The target is a GrxA family glutaredoxin.

Target sequence: MKVVIYGKDQCVFCKRAKQLVEERDVDNEYIDIIETGLGKEGLEKIVGGPVTSVPQIFVDDVHVGGYTDLVSYLNKPNKPEVEE

Starting antibody Fv, numbered sequentially along each chain: VH: EVQLVESGGGLVQPGGSLRLSCAASGFTFSDYDMNWVRQAPGKGLEWVGEILKGGYGVTTHYAESVKGRFTISRDDSKNSLYLQMNSLKTEDTAVYYCARIDGWDDFEPNGRNGLDPWGQGTTVTVSS VL: DIVMTQTPLSLSVTPGQPASISCKSSQSLQLGSDYAVLNWVLQKPGQSPQRLIYEASNRFSGVPDRFSGSGSGTDFTLKISRVEAEDVGVYYCMQYLFGATFGQGTKLEIK

Co-folded model of the target and the binder:
């Protein structure tokens, strides 16, 4: 399982998401959408739709949503496939 | 305009239960994280816990002093925040405030910072 | 849990003199290099708490310019350049990076 977090510096939930995946010892990557030049528009292309907030989070290349969605995903006791 | 009004406080014996409510008006309640903060008589402010806005699944965090005994919930359709308090102890005696984190937009330069507004509080007394 | 520690816990000041309150967090409150998720809150006698400073150094609208905040990382300071009678109350530092937690409070009184 690999978690990819798209975020930015001025973002409390981006930092919470990053800490969560590190505490859970999950393989992860953090992508800063400002530093990379992606911006909101680049992130919308990656997500495939409108984006109003960060973070935007992918688990094994499947978009799960934001921070609260990641918490829900990681707290599920036994989910062998992720297709959301 | 923006208001938070707590209710449900009262006198309860140790080991008892009580449910507090917080009615919100003048803002889009579902867009905000909400918090409970308490203040024992003559003491400082103590954070009780938070419940985050939106999404599937409810995300809550609690102060260690109340974890396992208190449960925060929200009903966005009624613009209401709740605190269920079980296994109450005398040290839970306090004025309980609900507070909104002042709004933020993740793509705006200025985030929102801190708890505003605060309600006027509701008093819980745990005594035999 | 992030622990917030304030010093002093009580402060008695002659009107017109400066005051300084220190707040230390058990973990860094930085978001990147430029932002700290640290607020200052004032509770005047008999009132609900009110906001004062956000992001360590920014005054909320309506807060007099004699109030200033500074600091980063784990160490923060609130200063009042010239204390006035209306400044009496209890000052709290507060973080909301991981939950929302308060310092113990600093009671400011006029001598």
């Amino acid at each position: 399982m690999k978690v990819v977090i798209y975020g930015k510096d001025q973002c409390v939930f981006c930092k919470r998401a990053k800490q969560l995946v590190e505490e859970r010892d999950v393989d992860n990557e953090y992508i800063d959408i400002i530093e990379t030049g992606l911006g909101k528009e680049g992130l919308e292309k990656i997500v495939g739709g409108p984006v109003t907030s960060v973070p935007q989070i992918f688990v094994d290349d499947v978009h799960v949503g934001g921070y609260t969605d990641l918490v829900s995903y990681l707290n599920k006791p036994n989910k062998p496939e992720v297709e959301e | 305009e923006v208001q938070l009004v707590e209710s449900g406080g009262g006198l309860v014996q140790p080991g008892g239960s009580l449910r507090l409510s917080c009615a919100a008006s003048g803002f889009t309640f579902s867009d905000y994280d909400m918090n409970w903060v308490r203040q024992a008589p003559g003491k400082g402010l103590e954070w009780v816990g938070e419940i985050l806005k939106g999404g599937y699944g409810v995300t809550t965090h609690y102060a260690e002093s109340v974890k396992g005994r208190f449960t925060i919930s929200r009903d966005d359709s009624k613009n209401s925040l709740y605190l269920q308090m079980n296994s109450l102890k005398t040290e839970d005696t306090a004025v309980y405030y609900c507070a909104r984190i002042d709004g933020w937009d993740d793509f705006e330069p200025n985030g929102r910072n801190g708890l505003d507004p605060w309600g006027q509080g509701t008093t819980v007394t745990v005594s035999s | 849990d992030i622990v917030m520690t304030q010093t002093p816990l009580s402060l008695s000041v002659t009107p017109g003199q400066p005051a300084s309150i220190s707040c230390k967090s058990s973990q860094s409150l930085q978001l990147g290099s430029d932002y700290a998720v640290l607020n200052w809150v004032l509770q005047k006698p008999g009132q609900s708490p009110q906001r004062l400073i956000y992001e360590a150094s920014n005054r909320f609208s309506g807060v007099p310019d004699r109030f200033s905040g500074s600091g980063s990382g784990t160490d923060f300071t609130l200063k009042i350049s010239r204390v006035e009678a209306e400044d009496v109350g209890v000052y709290y530092c507060m973080q909301y990076l991981f939950g929302a937690t308060f310092g113990q409070g600093t009671k400011l009184e006029i001598k």

Every structure and effect described here comes from a computational prediction, and none has been measured.

Trial 1 makes the heavy-chain replacement K53Y in CDR-H2, where the lysine grazes target T68. Built from the starting design, which serves as the reference, the variant is predicted to be the weaker binder. It cannot be placed reliably on the target, so the cause is unclear.

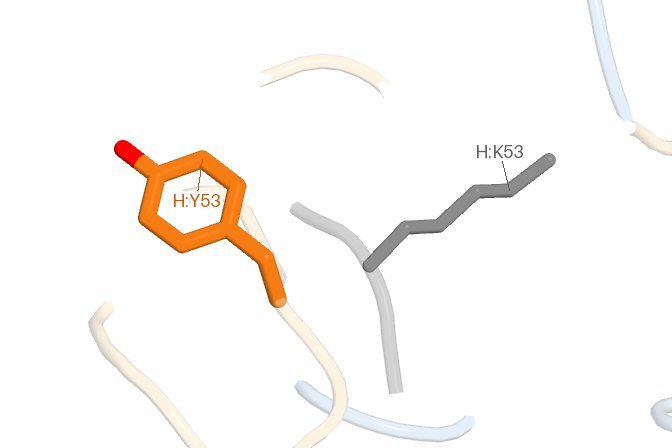
Heavy-chain K53Y, with the old side chain gray and the new one orange; target residues, blue in close-ups, are too distant to be drawn here. Here and below, any dashes link polar atoms that lie close in one sampled model; the description keeps to bonds found in a majority of the models.

Trial 2 is light-chain F60D, at a CDR-L2 position with no stable target contact. According to the model, it increases binding, and the variant becomes the reference. D60 makes no stable contact either. Elsewhere, heavy-chain R112 gains packing against target F13, while heavy-chain D106 and light-chain Q30 lose hydrogen bonds and light-chain L31 leaves target C11. These shifts do not explain the gain.

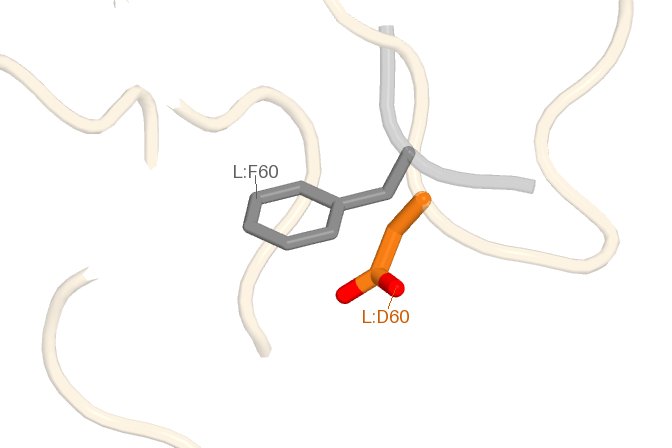
Light-chain F60D, with no target residue near enough to draw.

Trial 3 combines heavy-chain R112W + light-chain F98H. R112, in CDR-H3, rests on target V12 and F13 near the like-charged R16, and F98, in CDR-L3, lies against target K15, R16 and Q19. With these replacements, the binder is expected to bind far less strongly. No reliable pose emerges, and either change could disturb the fit to this helix.

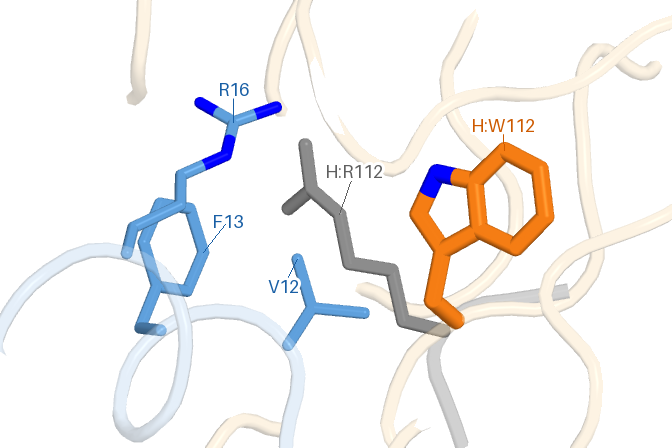
Heavy-chain R112W, laid onto the earlier design's pose, with target V12, F13 and R16.

Trial 4 pairs heavy-chain E108K + light-chain L31N. E108, in CDR-H3, brushes target K8, and L31, in CDR-L1, packs against target V12 and K15. The variant is a weaker predicted binder than the reference. Its placement is uncertain, but a polar amide may suit V12 poorly, and the new lysine may repel K8.

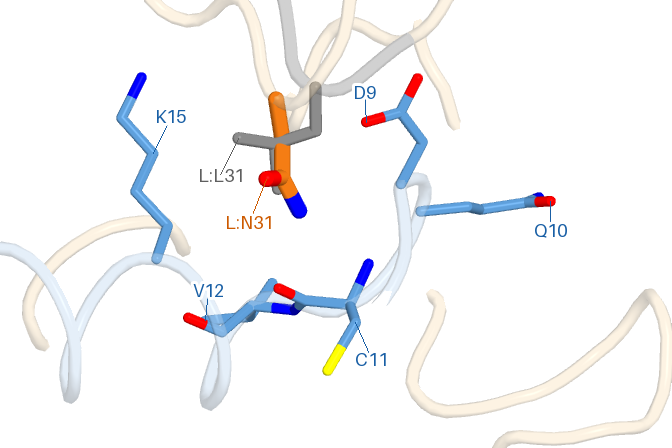
Light-chain L31N beside target D9, Q10, C11, V12 and K15.

Trial 5 joins heavy-chain V58A + light-chain E55Y + light-chain L97V. Only L97, in CDR-L3, has steady contacts, packing against target V12 and K15 and hydrogen-bonding through its backbone to target R16. The model reports a large decrease in binding. It gives no dependable pose. The shorter valine may lose packing, though the other replacements could also be responsible.

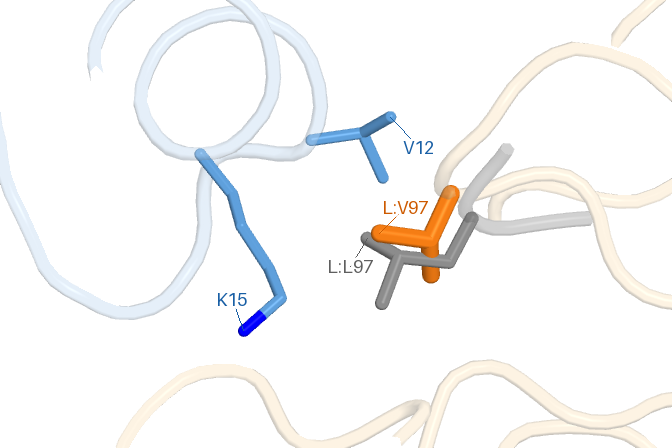
Light-chain L97V with target V12 and K15.

Trial 6 is heavy-chain R112E, reversing the charge that sits over target V12 and F13 and near R16. So edited, the binder is predicted to bind less strongly. E112 keeps F13 but loses V12, while light-chain Q30 and L31 gain contacts. Relieving the repulsion apparently fails to make up for the lost nonpolar packing.

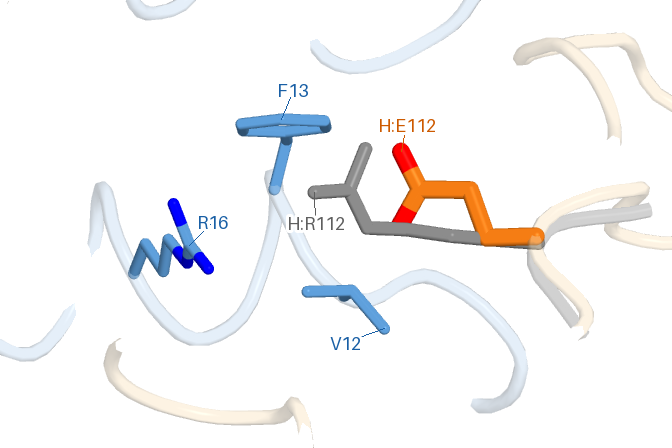
Heavy-chain R112E with target V12, F13 and R16.

Trial 7 makes heavy-chain T59M + N110V. T59, in CDR-H2, lightly touches target T68 and V71, and N110, in CDR-H3, hydrogen-bonds to the backbone of target Q10. Against the reference, this variant is computed to be the weaker binder. M59 packs against T68 and V71, and heavy-chain F107 reaches target L43, but V110 only skims Q10. Valine's side chain cannot hydrogen-bond, a loss that may outweigh the added packing.

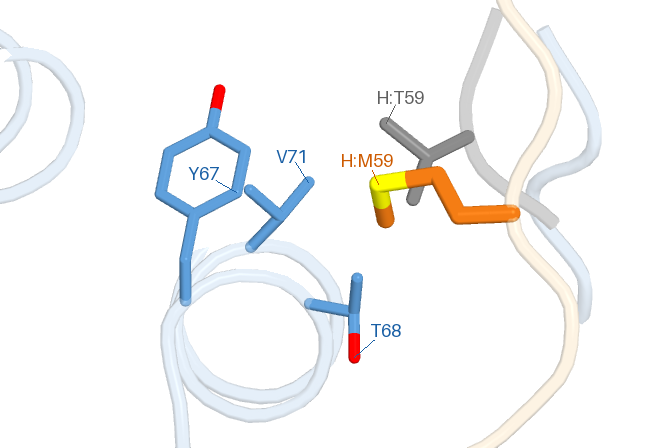
Heavy-chain T59M beside target Y67, T68 and V71.

Trial 8 is light-chain L31F, enlarging the leucine that lies on target V12 and K15. In the model, binding drops sharply. No trustworthy pose results. Together with trial 4, this suggests that the site needs a nonpolar side chain of roughly leucine's size and shape.

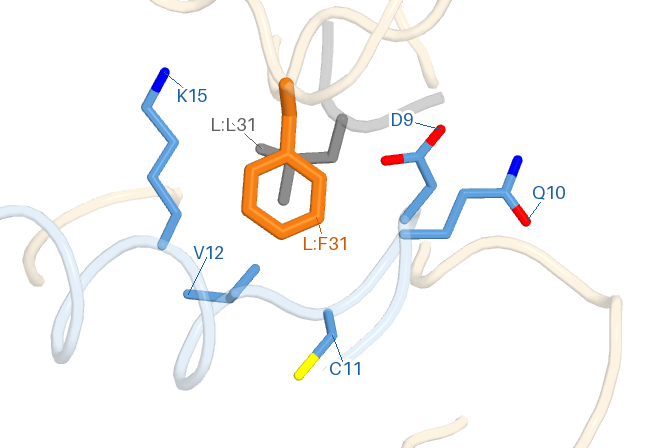
Light-chain L31F with target D9, Q10, C11, V12 and K15.

Trial 9 combines heavy-chain G57S + heavy-chain R112Y + light-chain Q30L. G57 and Q30 lack stable contacts, while R112 covers target V12 and F13 near R16. With these changes, the binder is expected to bind more strongly, and it becomes the reference. S57 hydrogen-bonds to target S72, Y112 retains V12 and F13, and L30 makes no steady contact. Tyrosine plausibly preserves the packing that glutamate lost while also removing the repulsion, but its share is not isolated.

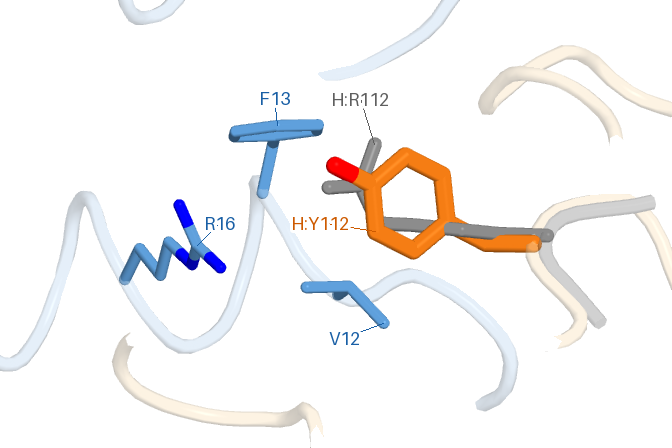
Heavy-chain R112Y with target V12, F13 and R16.

Trial 10 is heavy-chain L52Y, where the CDR-H2 leucine sits against target F13, Y67 and T68. The resulting variant is the weaker binder in the prediction. Y52 keeps those contacts and hydrogen-bonds to target R16, and light-chain D34 and Y96 also gain hydrogen bonds. The contacts do not account for the decline.

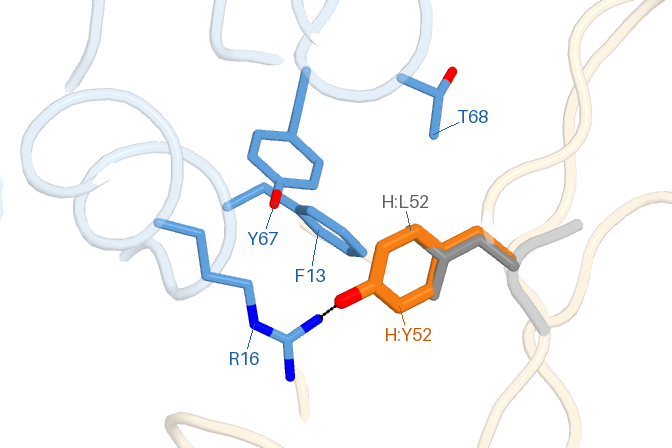
Heavy-chain L52Y among target F13, R16, Y67 and T68.

Trial 11 pairs heavy-chain N110Y + light-chain G32H. N110 has a backbone hydrogen bond to target Q10, and G32 just reaches target D9. According to the model, the pair decreases binding. Y110 packs against target Q10 and C11 and bonds to the V12 backbone, while H32 lies on D9 and Q10. Heavy-chain D105 loses its contacts with C11 and V12, including its own bond to that backbone, so the tyrosine may displace a better partner.

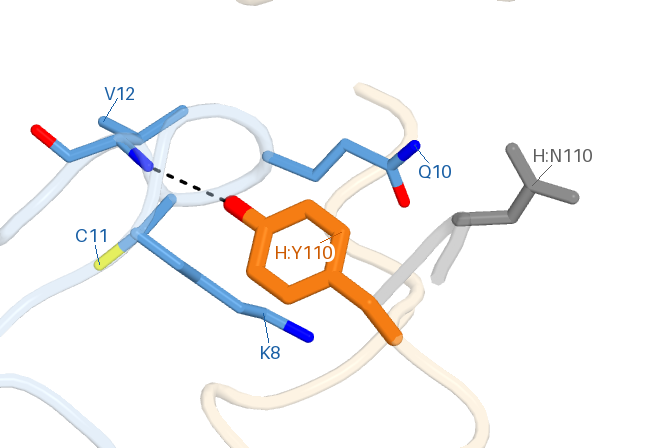
Heavy-chain N110Y, with the old binder laid onto the new pose, near target K8, Q10, C11 and V12.

Trial 12 makes heavy-chain K53I + G55L in CDR-H2. K53 grazes target T68, and G55 has no stable contact. The edited binder is predicted to bind more strongly and becomes the reference. I53 still only grazes T68, but L55 packs against target G65 and heavy-chain Y56 against target V64. The backbones of heavy-chain residues 55 to 57 now hydrogen-bond to target D69. This reseating of the loop probably outweighs losing the contacts of heavy-chain L52 with target F13 and heavy-chain S57 with target S72, although neither replacement can be credited alone.

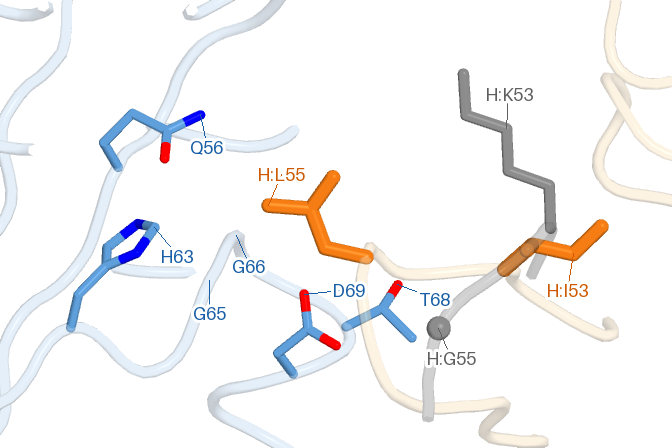
Heavy-chain K53I + G55L, with the old binder laid onto the new pose, near target Q56, H63, G65, G66, T68 and D69.

Trial 13 is heavy-chain D106L, at a CDR-H3 aspartate loosely touching target K8, T52 and S53. The variant is modelled as a weaker binder than the reference. L106 packs against target V54 and forms a backbone hydrogen bond to K8, and heavy-chain L52 regains target F13. The added contacts leave the loss unexplained, though a negative charge near K8 may matter.

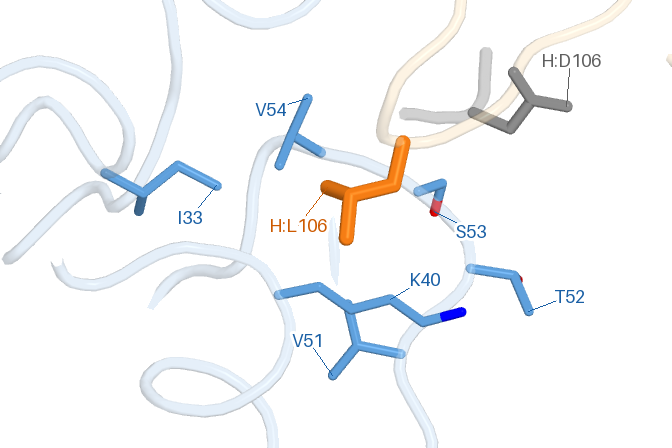
Heavy-chain D106L with target I33, K40, V51, T52, S53 and V54.

Trial 14 makes heavy-chain G103I + N113G, at CDR-H3 positions without stable contacts. The model predicts increased binding, and the variant becomes the reference. I103 packs against target V12 and F13, while G113 has no steady partner. Heavy-chain Y112 and light-chain G32 gain hydrogen bonds to the backbones of target Q10 and D9, respectively. Fuller burial of the nonpolar patch is a likely reason, though glycine's flexibility may also contribute.

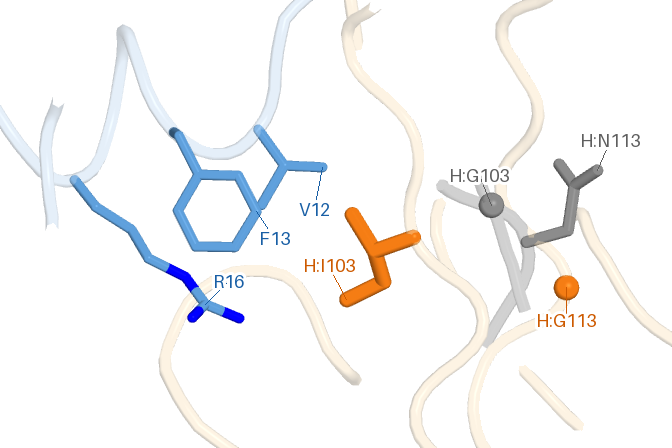
Heavy-chain G103I + N113G with target V12, F13 and R16.

Trial 15 joins heavy-chain G54L + heavy-chain L55I + light-chain F98P. G54 skims target T68 and D69, L55 contacts target G65 and D69, and F98 covers target K15, R16 and Q19. With these replacements, binding is expected to be far weaker. The variant has no reliable pose. Crowding in CDR-H2, loss of the aromatic ring and proline's backbone constraint are all possible causes.

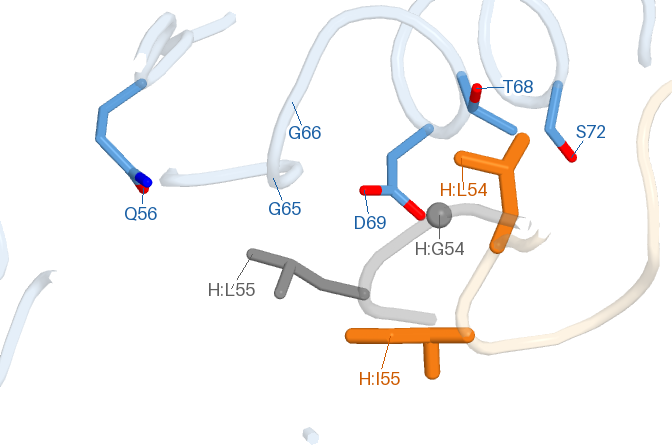
Heavy-chain G54L + L55I, laid onto the earlier design's pose, with target Q56, G65, G66, T68, D69 and S72.

The best design is the reference from trial 14, predicted to bind far better than the start. It carries heavy-chain K53I + G55L + G57S + G103I + R112Y + N113G and light-chain Q30L + F60D.

Final sequence: VH: EVQLVESGGGLVQPGGSLRLSCAASGFTFSDYDMNWVRQAPGKGLEWVGEILIGLYSVTTHYAESVKGRFTISRDDSKNSLYLQMNSLKTEDTAVYYCARIDIWDDFEPNGYGGLDPWGQGTTVTVSS VL: DIVMTQTPLSLSVTPGQPASISCKSSQSLLLGSDYAVLNWVLQKPGQSPQRLIYEASNRDSGVPDRFSGSGSGTDFTLKISRVEAEDVGVYYCMQYLFGATFGQGTKLEIK

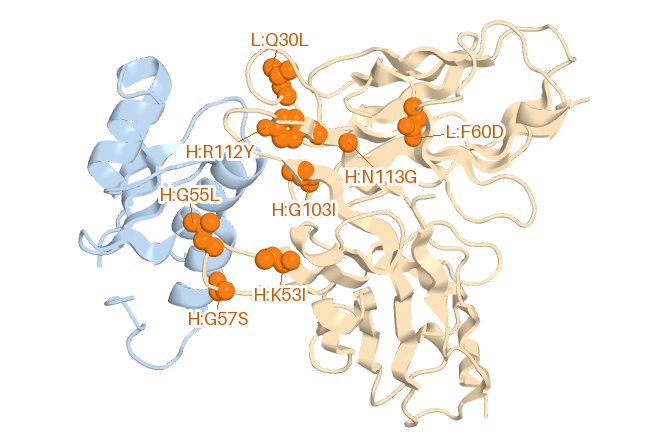
The final complex, with the target pale blue, the binder pale orange and the side chains that differ from the start as orange spheres.

The predictions favor uncharged, largely nonpolar cover around target V12 and F13, supplied by heavy-chain I103 and Y112 and light-chain L31 and L97. Light-chain F98 extends that cover along target K15, R16 and Q19. Nearby, heavy-chain D105 offers a small acidic partner for the V12 and F13 backbone, and the aromatic heavy-chain F107 lies against target I33, K40 and V51 to V54. In CDR-H2, the favored arrangement has leucines at heavy-chain 52 and 55 and a tyrosine at 56 along target V64 to T68, with S57 and the loop backbone hydrogen-bonding to target D69.

The predictions disfavor the aromatic replacements tried at light-chain 31 and heavy-chain 52 and 53, glutamate at heavy-chain 112, and leucine at heavy-chain 106. Changing heavy-chain N110 or light-chain L97 or F98 also looks risky, though that evidence comes only from combined replacements. Extra contacts alone are a poor guide, since several variants gain them and still lose predicted binding.